# Minibinder design against a RelE/ParE family toxin

A lone leucine on a strand stood out in an otherwise helical site on the target, a type II toxin-antitoxin system RelE/ParE family toxin from Acidimicrobiales. All structures and outcomes here came from computation, and none was measured at the bench.

Target sequence: MPTRSVRLRERAAADIDRAVDFYLAEADTEVALRFVDAVARAVGQISRSPQSGSLQFSYELEIPGLRVRPLARFPYLVFYVVVDDVVDVWRILHTRRDIPSAIGDQIGT

Starting minibinder, 68 residues: MDEKEILEIFAFAFFIVGRRLRKLRRKASDPSVSEEDKKKYKKKIKKIEEILPELMDKFLKFFSEAKQ

The starting binder laid two helices against the toxin. On helix 1, F12 touched that leucine, target L8, while R19, R20 and K23 faced the acidic target residues E10, D17 and D21. Helix 2 ran past target L24, T29 and L33.

Each mutant was built on and compared with the baseline, the best design up to that point. Residues belong to the binder unless marked as the target's.

## 1. K47I

The predicted outcome of K47I for target engagement was a loss. This helix 2 position touched target L24 as either lysine or isoleucine. However, neighbouring I48 lost target L24, V17 lost target V36, and K58 lost its salt bridge to target D37. The branched side chain may have disturbed how the helices sat.

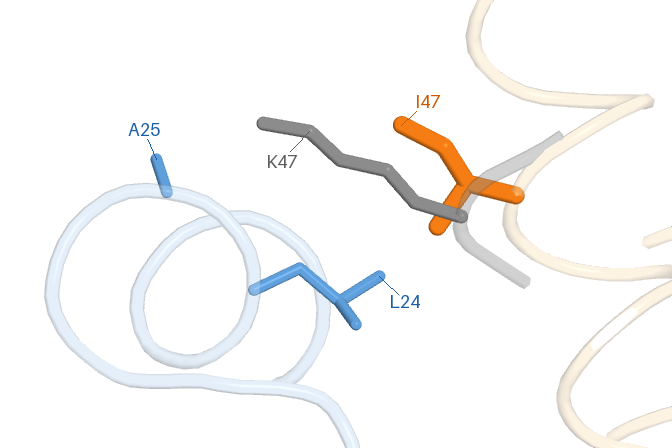
K47I beside target L24 and A25, with the old side chain gray, the new one orange and target residues blue. Throughout, dashed lines are the polar contacts of just the one model drawn; a bond that most other predictions lack is treated as absent in the text.

## 2. R20K, K44Y and K47F

R20K, K44Y and K47F on the target: a large predicted impairment. K20 kept the salt bridges to target D17 and D21. On helix 2, Y44 traded a bridge to target D21 for contact with target L24, and F47 moved from that leucine to target T29. The two rings may have crowded the area, but no mutation was tested separately.

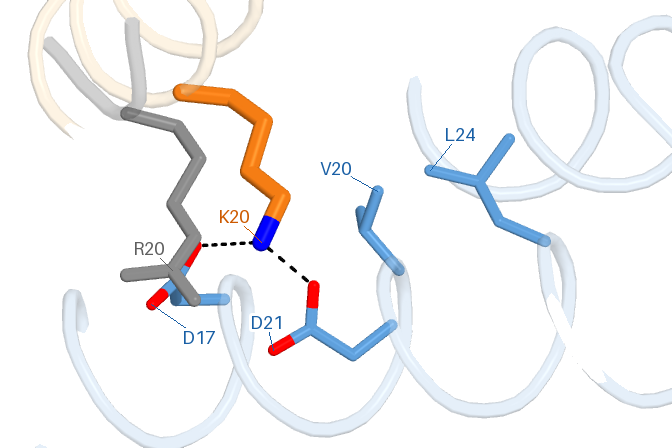
R20K with target D17, V20, D21 and L24.

## 3. I51W

The I51W mutant looked like a far worse binder than the baseline in the prediction. On helix 2, tryptophan kept isoleucine's contacts with target L24 and T29 and added target A32 and L33, but V17 lost target V36 and K58 lost its bridge to target D37. The large ring probably fitted at the expense of the surrounding interface.

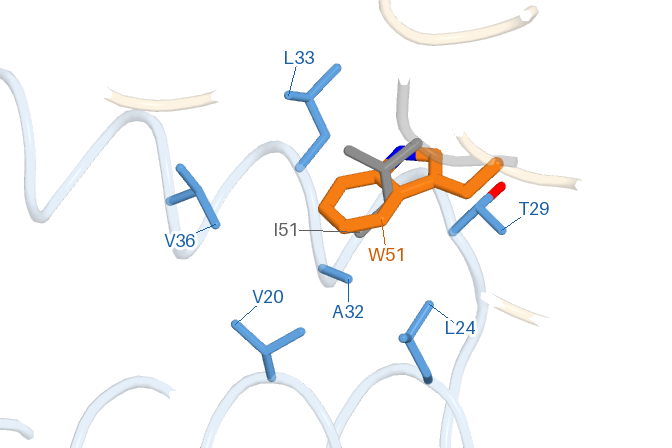
I51W among target L24, T29, A32 and L33.

## 4. F12Y, R20L and F62Y

Bottom line on F12Y, R20L and F62Y: much poorer predicted binding. F12 had rested on target L8, A40 and V43, R20 had paired with target D17 and D21, and F62 had grazed target R41. The mutant could not be placed reliably. A hydroxyl in a nonpolar patch or the lost charge pairs might have been responsible.

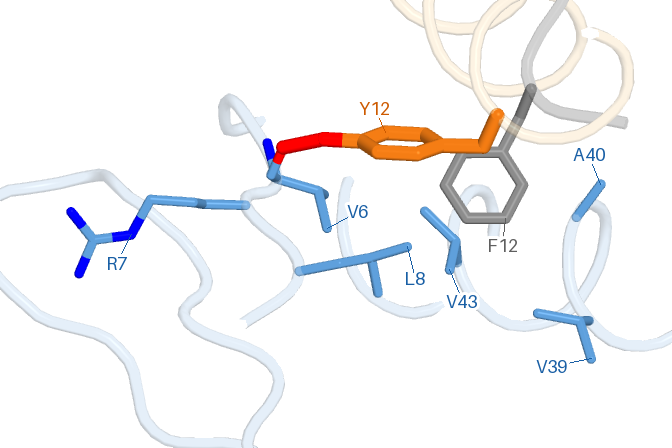
F12Y near target L8, V39, A40 and V43.

## 5. K47A

Per the model, K47A probably left recognition of the target intact. Alanine still touched target L24, and no other contact changed. The earlier loss with isoleucine therefore seemed to reflect its shape more than the removal of lysine's charge.

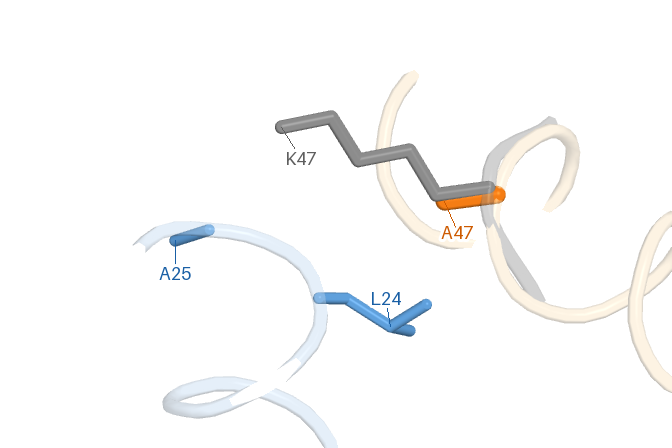
K47A beside target L24 and A25.

## 6. A13R

For engagement of the target, the computed outcome of A13R was a loss. On helix 1, alanine had only brushed target V36 and A40. Arginine lay against target V36 and paired with target D37, but V17 and K58 lost those respective partners, and F12 lost target V43. The new contacts apparently displaced existing ones.

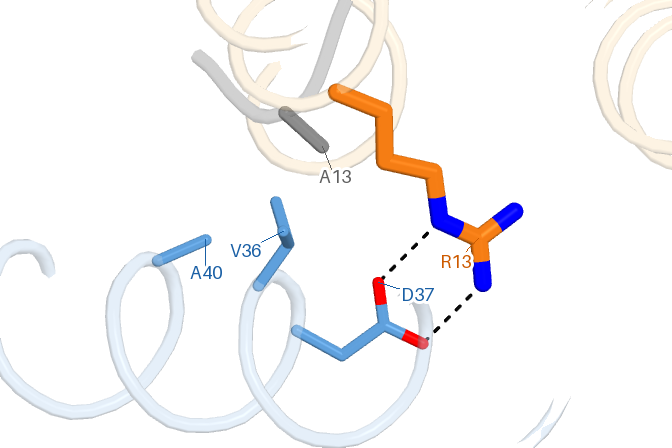
A13R with target V36, D37 and A40.

## 7. I48K

I48K was a probable impairment of modelled binding, and a large one. Isoleucine on helix 2 had leaned on target L24, whereas the lysine mutant had no dependable placement. Putting a charge into a hydrophobic contact was a likely cause.

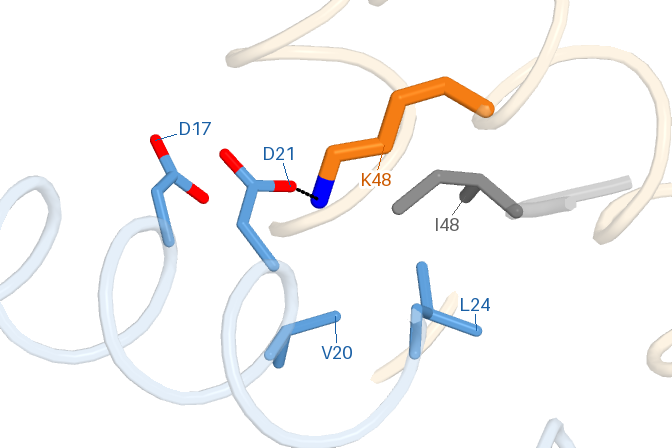
I48K near target D17, V20, D21 and L24.

## 8. I9F and E54L

The mutant with I9F and E54L looked like a better predicted binder than the baseline. On helix 1, isoleucine had touched only target R41, while phenylalanine spread across target D37, A40 and R41. On helix 2, leucine settled against target L33, which glutamate had scarcely reached. Either gain in packing could have helped, and both mutations were carried forward.

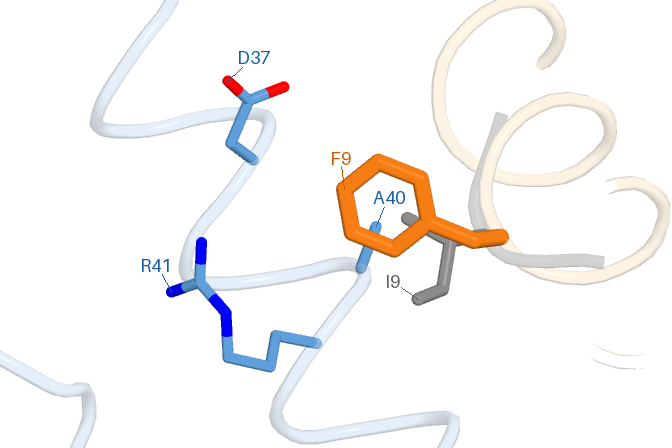
I9F with target D37, A40 and R41.

## 9. A13K

The bottom line on A13K was improved predicted binding, and it joined the baseline. Where alanine had made little contact, lysine lay along target V36, D37 and A40 and formed a salt bridge with the aspartate. Some contacts went, including E5's bridge to target R48. Lysine's slimmer tip may have fitted better than arginine's, although the two were tested on different baselines.

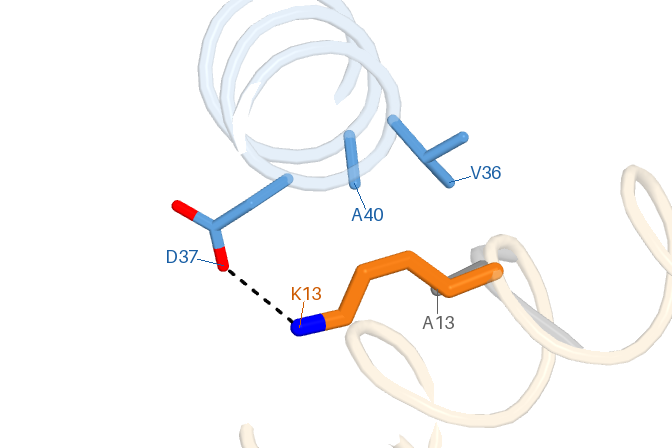
A13K with target V36, D37 and A40.

## 10. V17I

According to the model, V17I probably left target recognition unchanged, and it was not kept. In this baseline the helix 1 valine had no stable target contact, and isoleucine only skimmed target V36, apparently too lightly to matter.

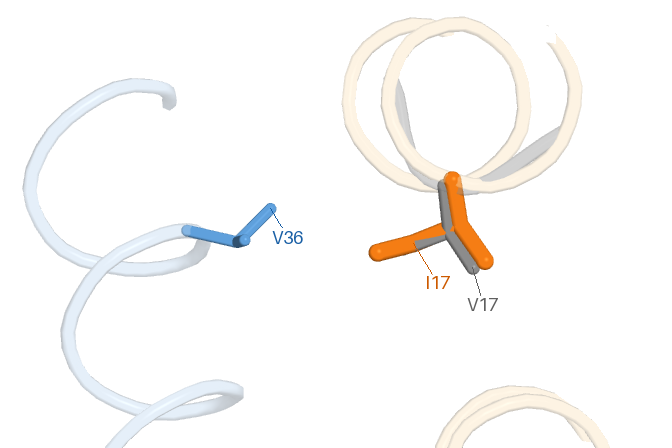
V17I beside target V36.

## 11. K40D, I51L and P53A

The predicted outcome of K40D, I51L and P53A was an improvement, and all three helix 2 mutations entered the baseline. Leucine kept isoleucine's contacts with target L24 and L33 and added target T29 and A32, reaching the same residues as tryptophan with less bulk. Positions 40 and 53 had no lasting target contact before or after, though removing proline may have steadied the helix. The individual contributions were not separated.

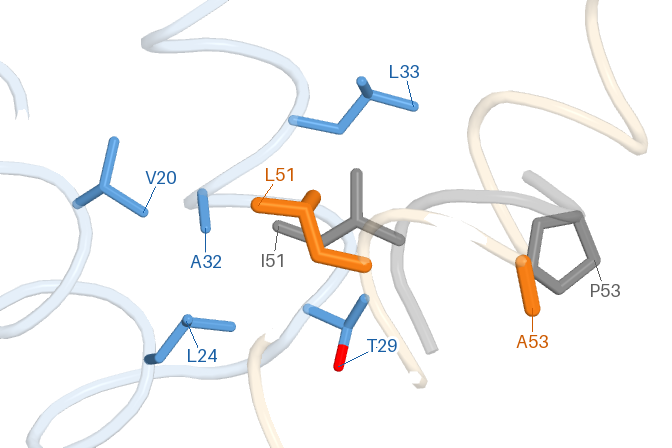
I51L and P53A with target V20, L24, T29, A32 and L33.

## 12. D2K

D2K on the target: a probable wash in the prediction. Neither aspartate nor lysine at this loop position held a target contact, which likely explained the tolerance of a reversed charge. The baseline stayed as it was.

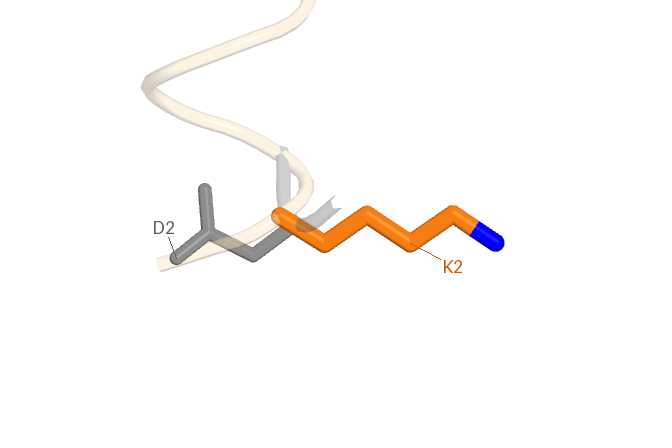
D2K, with no target residue close enough to be drawn.

## 13. V17I

Tried on the updated baseline, V17I looked like neither a better nor a worse binder in the model, and was not adopted. Valine by now rested on target V36, whereas isoleucine made only glancing contact with target L33 and V36. Close packing here seemed to matter little.

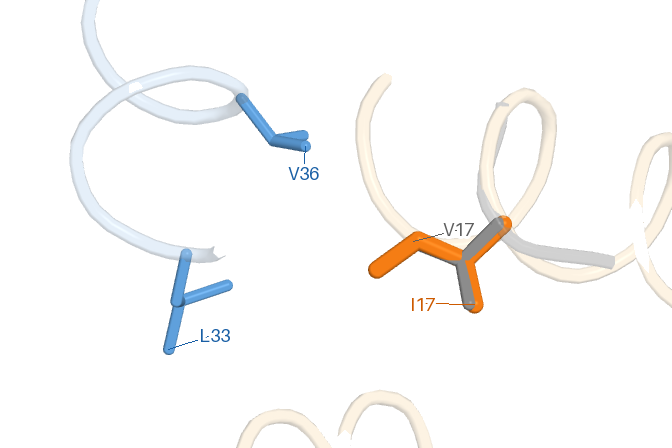
V17I near target L33 and V36.

## 14. F12T

Bottom line on F12T: predicted binding was essentially unaffected, and F12 stayed. The ring had covered target L8, V39, A40 and V43, while threonine reached only target A40. Binder I16 moved from target I16 to target V36 and V39, which may have compensated.

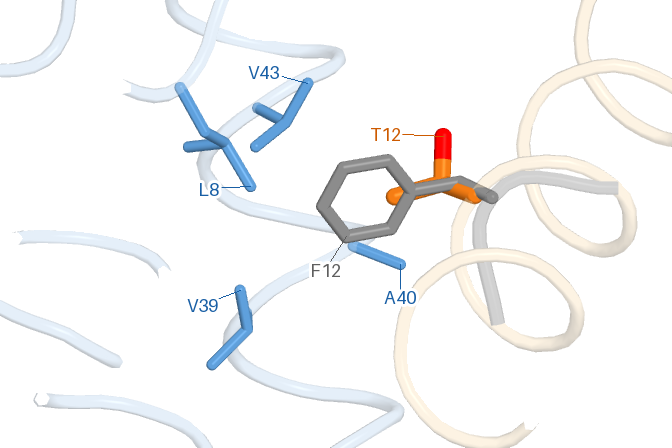
F12T with target L8, V39, A40 and V43.

## 15. E50P

Per the model, E50P probably preserved recognition of the target. Both residues only grazed target T29, and K47 gained contact with target A25. Proline often disrupts helices, but this spot in helix 2 appeared to tolerate it. The mutation was not carried forward.

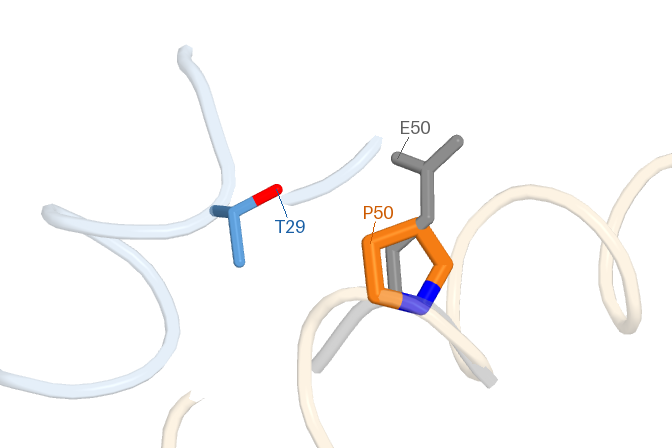
E50P beside target T29.

## 16. F12E, K13H and R20N

The computed outcome of F12E, K13H and R20N was a large loss of engagement. E12 left the hydrophobic patch, H13 kept target A40 and V36 but lost the bridge to target D37, and N20 lost the bridges to target D17 and D21. The whole binder shifted. Removing positive charge and adding an acid probably suited this acidic surface poorly, though no single mutation could be blamed.

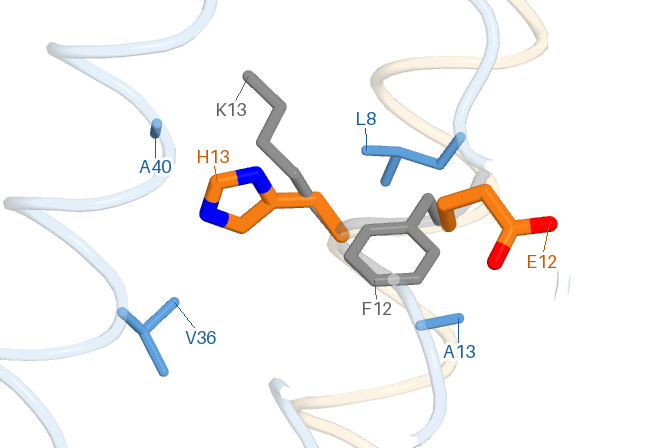
F12E and K13H near target L8, A13, V36 and A40, with the old binder laid onto the new pose.

## 17. K67L

K67L was a probable wash for modelled binding and was not retained. At the end of helix 2, neither lysine nor leucine made steady contact with the target, so the added hydrophobic surface presumably had nothing to cover.

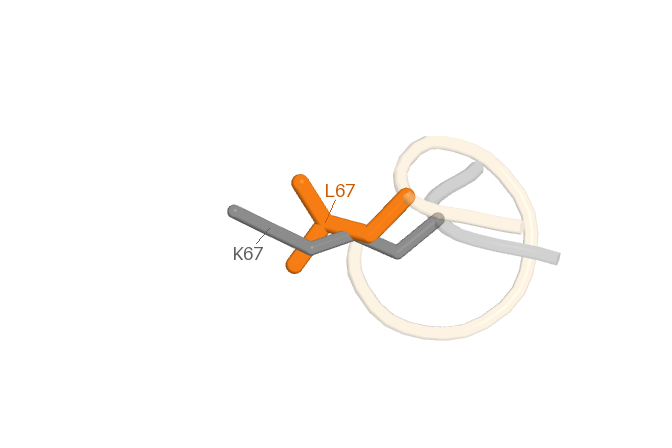
K67L, with no target residue near enough to be shown.

## 18. F12V, K13Q and I48V

The mutant with F12V, K13Q and I48V looked about equal to the baseline in predicted binding, and did not replace it. V12 kept only target A40, Q13 retained lysine's packing without its salt bridge, and V48 drew back from target L24. Binder I16 picked up target V36 and V39, and K58 paired with target D37, possibly offsetting those losses.

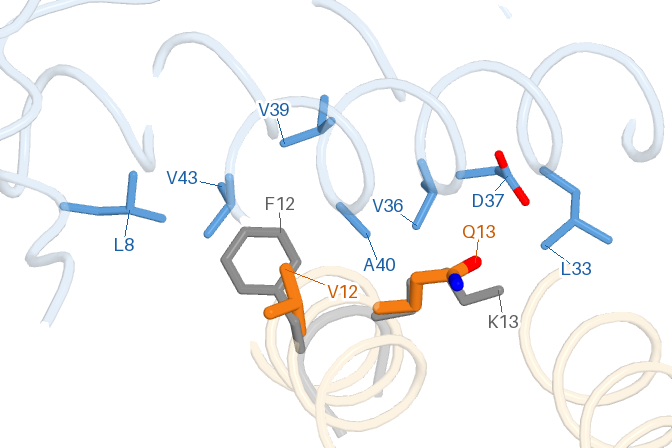
K13Q and F12V with target L8, V36, D37, V39, A40 and V43.

## Final design

The best design was mutant 11, carrying I9F, A13K, K40D, I51L, P53A and E54L. It was predicted to bind far better than the start, with a confidently modelled interface.

Final sequence: MDEKEILEFFAFKFFIVGRRLRKLRRKASDPSVSEEDKKDYKKKIKKIEELLALLMDKFLKFFSEAKQ

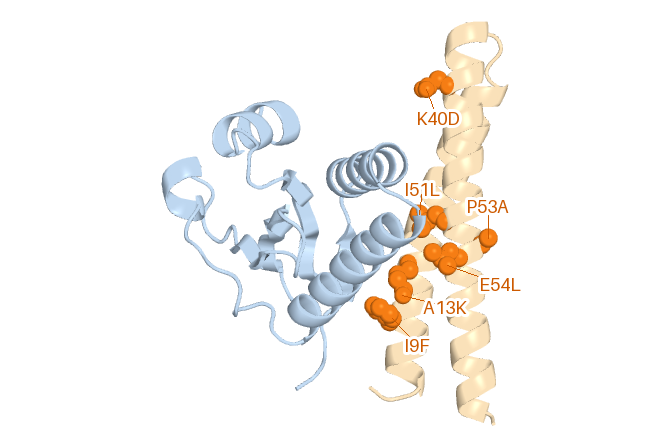
The final complex, with the target pale blue, the binder pale orange and side chains that differ from the start as orange spheres.

## What this target wanted

On helix 1, the predictions favored positive side chains facing the target's acids: R19, R20 and K23 at target E10, D17 and D21, and K13 at target D37. A13K was the only mutation to help on its own. The preferred design also laid aromatic F9 over target A40 and R41. F12 covered the patch around target L8, although smaller uncharged residues were tolerated there.

On helix 2, the predictions favored medium-sized aliphatic residues, with I48, L51, L54 and L55 covering the surface from target L24 to L33. They argued against lysine at 48, tryptophan at 51, isoleucine at 47 and arginine at 13, each tested on the starting design. They also disfavored combinations that made position 12 more polar while removing the positive charge at 20.